The starting design was a 64-residue helical minibinder, modelled against 40S ribosomal protein S10 from Microsporidia. Every structure and binding effect described here was computed, not measured.

Target sequence: MLIPTPNKYKIKRRLLEKKALLLEDTVLGNHRDLEIPNLQLKVFMKTMISHGYVQKVHIWRHSYFLLTSLGESRLREELVFTDEGMANQEASAAVA

Starting binder: QSREEALQIIARRPAAMEVMAEDYAEKVRERRPGEAERFRRLFLRALQNGDVRRAEEIYRRYLQ

The two are predicted to dock like this:
Amino acid sequence: MLIPTPNKYKIKRRLLEKKALLLEDTVLGNHRDLEIPNLQLKVFMKTMISHGYVQKVHIWRHSYFLLTSLGESRLREELVFTDEGMANQEASAAVA
Amino acid sequence: QSREEALQIIARRPAAMEVMAEDYAEKVRERRPGEAERFRRLFLRALQNGDVRRAEEIYRRYLQ
Repeated sequence: MLIPTPNKYKIKRRLLEKKALLLEDTVLGNHRDLEIPNLQLKVFMKTMISHGYVQKVHIWRHSYFLLTSLGESRLREELVFTDEGMANQEASAAVA
Repeated sequence: QSREEALQIIARRPAAMEVMAEDYAEKVRERRPGEAERFRRLFLRALQNGDVRRAEEIYRRYLQ
């Protein structure tokens, strides 16, 4: 499944900000806070687990995805460069 | 992985504890708006103390 680059970016930023992300046990609808389809989140987190960037913990009909030390370092490097580009794009869109 | 093991993993990570407490407090707010902050504090305190049995008791009281 192909996940839009802006959505991948939102997920990565949220992981760095909160160090954890909650996902309900559903593939239907959108994540309440991120407004990204739950299916896209689920698929993306599966990749993050495979790389060792995220640890999944399941409890009470929800999954928590916890950012590992490796994942934090990797995403921080990735997003320092990209954040400047995305921040400029968001500011330009707001002004336009 | 048992429920107790899951809660212990979360209790070892301050940021995860805060995220979990806030997420479930929002669910409490939907049912009992005036009690969400009390739930958040009690639940977070239990996790901070490593008292996962207490944290589960608080969850059941407010969300079941």

The binder lay mainly across the target's strands. Its first helix covered target V57, I59 and Y64, while its second ran past A20, L22 and H62 and formed salt bridges with target E24 and R32. Side chains from all four binder helices gathered around W60, in a target loop.

## Trial 1: E30Q

Per the model, binding after E30Q moved neither up nor down relative to the starting design. In helix 2, the glutamate had paired with target R32, whereas the neutral glutamine found no lasting partner. That salt bridge seemed dispensable, and the mutation was not kept.

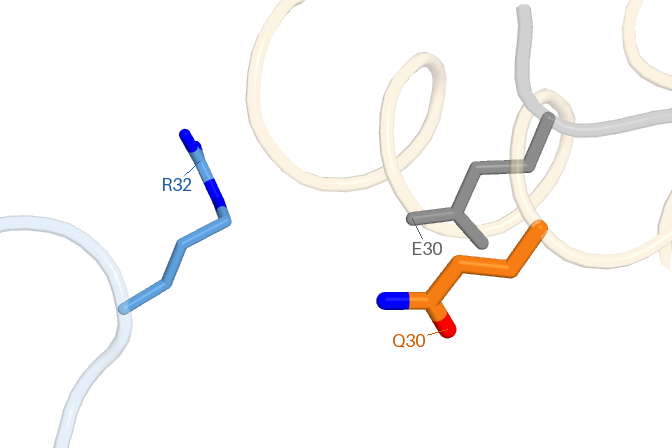
E30Q beside target R32, with the old side chain gray, the new one orange and the target blue. In every panel, a dashed line is a polar contact in that particular model; the text follows the consensus of the predictions, so the two can differ.

## Trial 2: I9W

The complex bearing I9W was predicted to be looser than with the running best. The isoleucine in helix 1 had rested against target V57, and the tryptophan variant could not be placed reliably. The indole may have been too bulky, and I9 stayed.

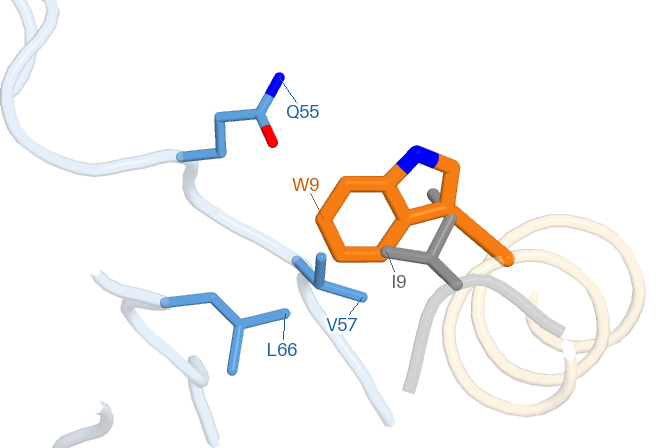
I9W with target Q55, V57 and L66.

## Trial 3: Y59W

The Y59W variant was expected to bind about as well as the running best. Either ring, projecting from helix 4, lay against target W60. A larger aromatic apparently added nothing, so tyrosine remained.

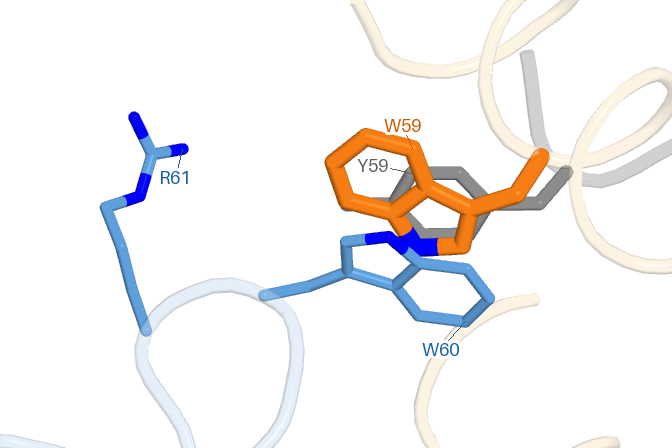
Y59W with target W60 and R61.

## Trial 4: D23L

Carrying D23L, the modelled complex appeared as stable as the running best. The helix 2 aspartate had touched target L22 and sat near the like charge of D33. Leucine removed that charge and met both L22 and H62, but contacts with target K18, K19 and E24 were lost elsewhere. Gains and losses may have cancelled, and the mutation was set aside.

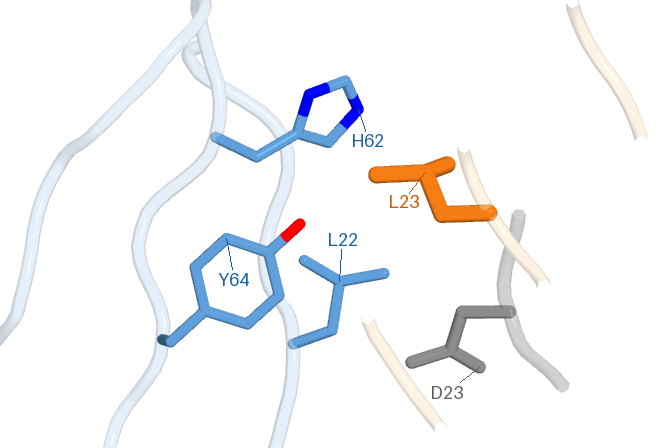
D23L with target L22, H62 and Y64.

## Trial 5: I10P

I10P was predicted to weaken binding. The isoleucine had leaned on target Y64, and the proline variant had no trustworthy bound arrangement. Proline lacks the backbone amide hydrogen a helix uses, so it plausibly disturbed helix 1 as well as removing a hydrophobic contact. I10 was retained.

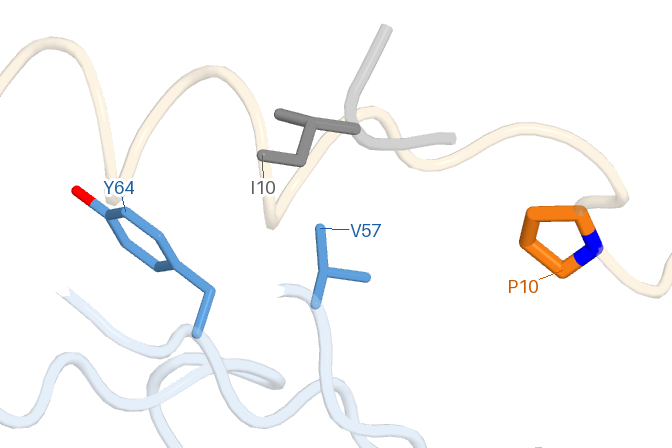
I10P laid onto the earlier design's pose, with target V57 and Y64.

## Trial 6: R3E

Computed binding after R3E stayed level with the running best. Like arginine, glutamate at this helix 1 position lay along target I59 and W60, and binder I10 added a contact with target V57. Tolerance of a charge reversal suggested that the side chain's aliphatic stem made the contact. R3E was not carried forward.

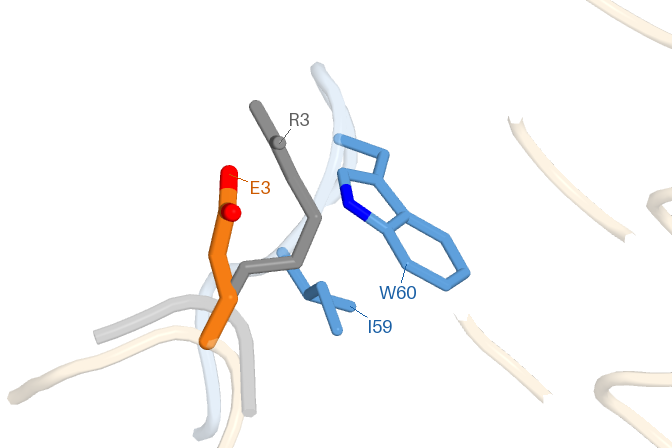
R3E with target I59 and W60.

## Trial 7: R13N

With R13N, the predicted complex was about as tight as before. From the loop after helix 1, arginine had hydrogen-bonded to target Q55 and lain against L66, whereas the shorter asparagine only grazed L66. Those interactions seemed to contribute little, though R13 stayed.

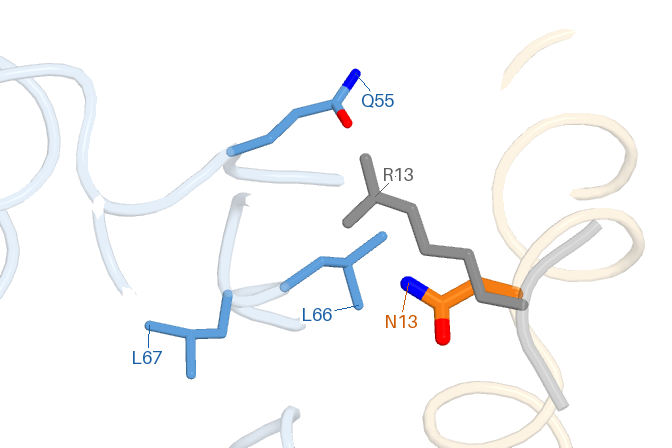
R13N with target Q55, L66 and L67.

## Trial 8: K27L

The K27L variant was expected to match the running best in affinity. Leucine in helix 2 kept the contact with target H62 but gave up the salt bridge to target E24. Among other shifts, binder D23 gained a hydrogen bond to target Y64, perhaps compensating. The starting design remained the running best.

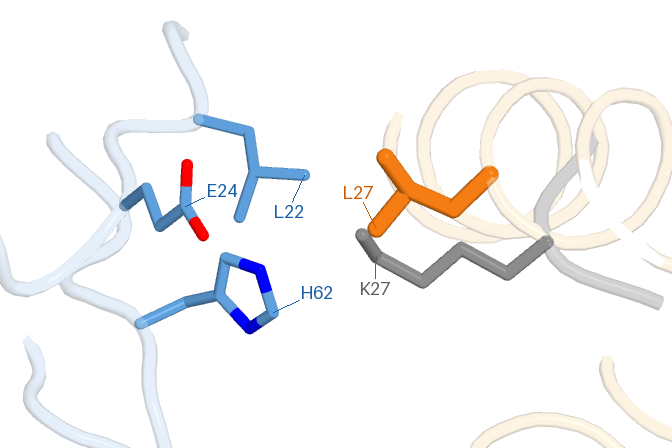
K27L with target L22, E24 and H62.

## Trial 9: V19M

Carrying V19M, the modelled complex appeared more stable than the running best. Valine in helix 2 had touched target K18 and A20, while methionine reached A20, L21 and Y64. Its longer, flexible side chain probably fitted this hydrophobic strand surface better. Binder I10 also gained target V57 and L66, and binder D23 hydrogen-bonded to target H62 and no longer sat near D33, although binder A15 and M20 lost touch with target K19 and W60, respectively. V19M was carried forward.

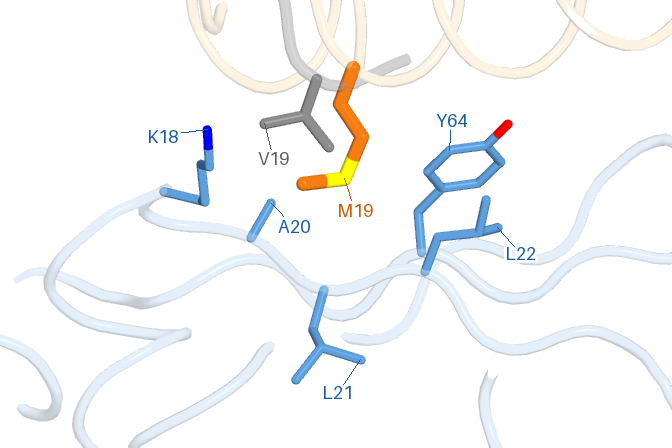
V19M with target K18, A20, L21, L22 and Y64.

## Trial 10: Y24N

Y24N was predicted to strengthen binding greatly over the V19M design. The helix 2 tyrosine had pressed against target W60 and H62 and hydrogen-bonded to the latter, yet asparagine merely brushed W60. Binder M20 regained target W60, while binder D23 lost a hydrogen bond to target Y64 and binder K27 let go of target E24 and H62.

These changes, mostly losses, did not explain so large a gain. Removing the bulky ring may have let the helix settle more comfortably against the target loop. Y24N joined V19M in the running best.

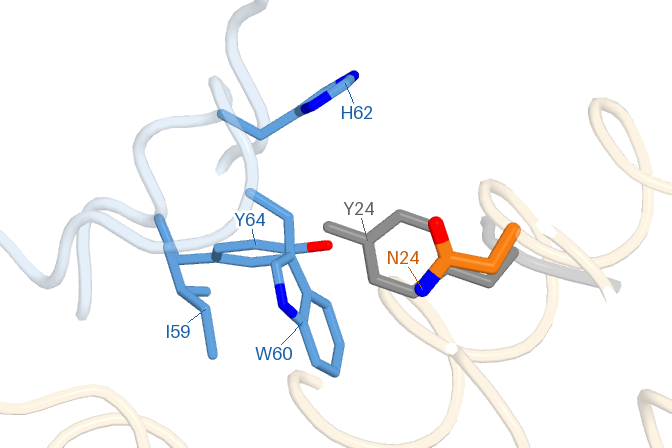
Y24N with target I59, W60, H62 and Y64.

## Trial 11: D23H

Per the model, D23H moved binding upward from the running best. By now the aspartate touched target L22 and formed a salt bridge with R32. Histidine surrendered that pairing, kept L22, and both nestled against and hydrogen-bonded to target H62. Leucine had reached the same residues without benefit, so the polar ring may have mattered, although that comparison came from an earlier background. D23H was kept.

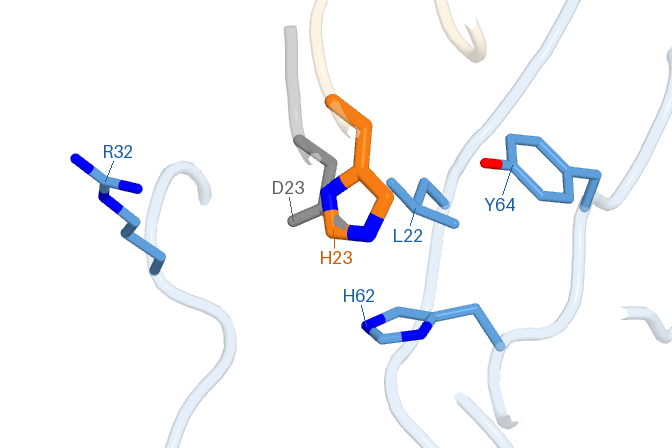
D23H with target L22, R32, H62 and Y64.

## Trial 12: Y59I

The complex bearing Y59I was predicted to be looser than with the running best. Isoleucine still met target W60, so no lost partner accounted for the drop. A branched aliphatic group probably covered the indole less well than a flat ring, and tyrosine was retained.

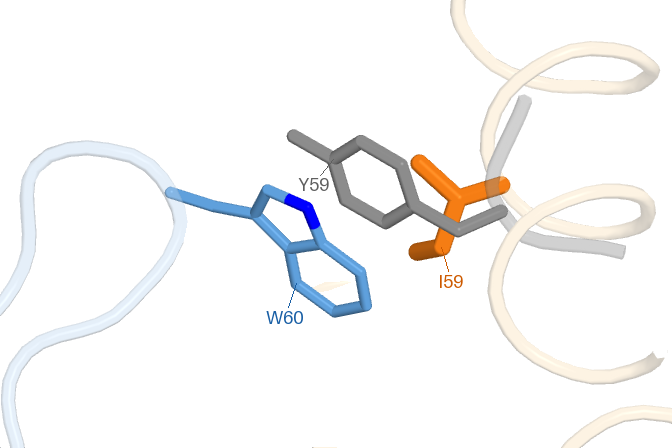
Y59I with target W60.

## Trial 13: K27M

The K27M variant was expected to bind as well as the running best. At this stage the lysine only skimmed target W60, and methionine made no persistent contact. The position seemed to have become peripheral, and the mutation was dropped.

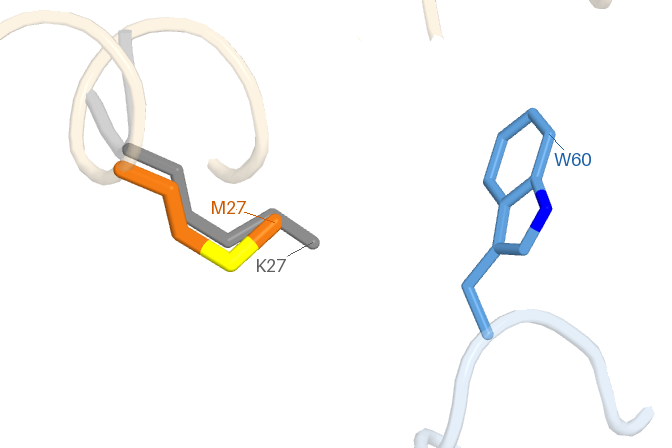
K27M with target W60.

## Trial 14: M19V

Carrying the reversion M19V, the modelled complex appeared less stable than the running best. Methionine had spanned target A20, L21, L22 and Y64, of which valine held only Y64. A new contact between binder A16 and target L66 evidently did not compensate. This supported the idea that reach mattered here, and M19 stayed.

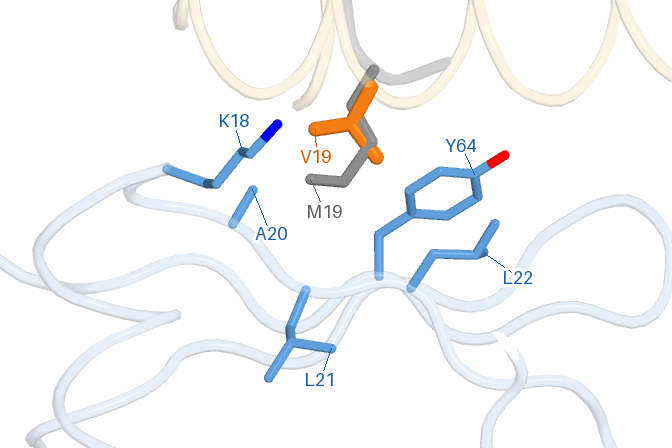
M19V with target K18, A20, L21, L22 and Y64.

## Trial 15: Y59S

Y59S was predicted to weaken binding. Serine remained in contact with target W60 but offered much less surface than tyrosine. With tryptophan tolerated earlier and isoleucine disfavored, the simplest reading was a preference for an aromatic ring. Y59 was kept.

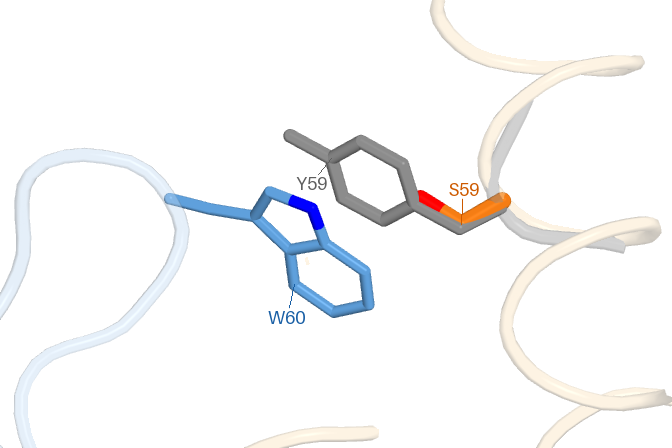
Y59S with target W60.

## Trial 16: K27L

Computed binding after K27L, now tried in the newer background, neither rose nor fell. Lysine's glancing contact with target W60 gave way to a leucine with no consistent partner, again suggesting that little depended on this position. The running best was unchanged.

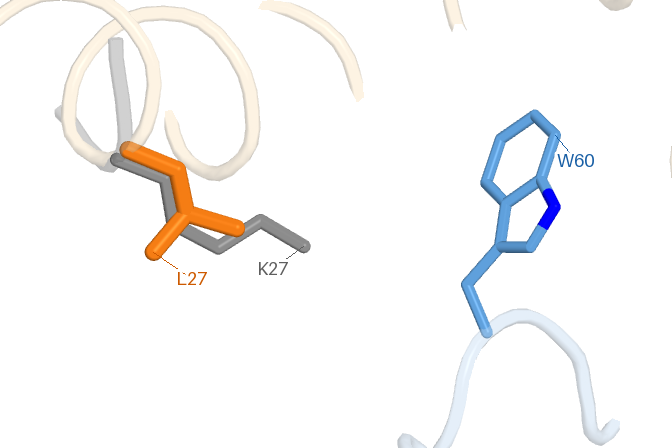
K27L with target W60.

## The overall best design

The best design combined V19M, Y24N and D23H, all in helix 2. It was predicted to bind far better than the start, and its interface was modelled with confidence.

Final binder: QSREEALQIIARRPAAMEMMAEHNAEKVRERRPGEAERFRRLFLRALQNGDVRRAEEIYRRYLQ

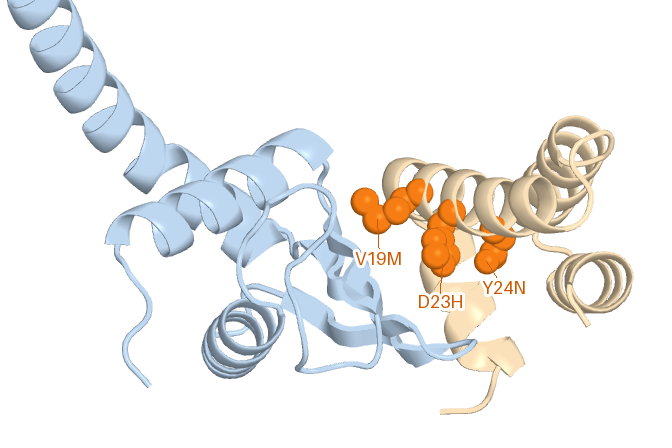
The final complex, with the target pale blue, the binder pale orange and the side chains changed by V19M, D23H and Y24N as orange spheres.

## What this target wants

The predictions favored close, largely hydrophobic coverage of the target's strands and of W60. On the binder, that meant a long, flexible nonpolar residue at 19 to span target A20 to L22 and Y64, histidine at 23 to meet target L22 and H62, and an aromatic at 59 against target W60. The largest step came from asparagine in place of tyrosine at binder position 24, possibly because it was smaller. Binder I9 and I10 covered the target patch of V57, Y64 and L66, while binder L7, M20 and F43 lined target W60 but were never varied.

Charge counted for less, since changes at binder positions 3, 13, 27 and 30 left predicted binding about the same. The predictions argued against tryptophan at 9, proline at 10, a short valine at 19, and trading the ring at 59 for isoleucine or serine.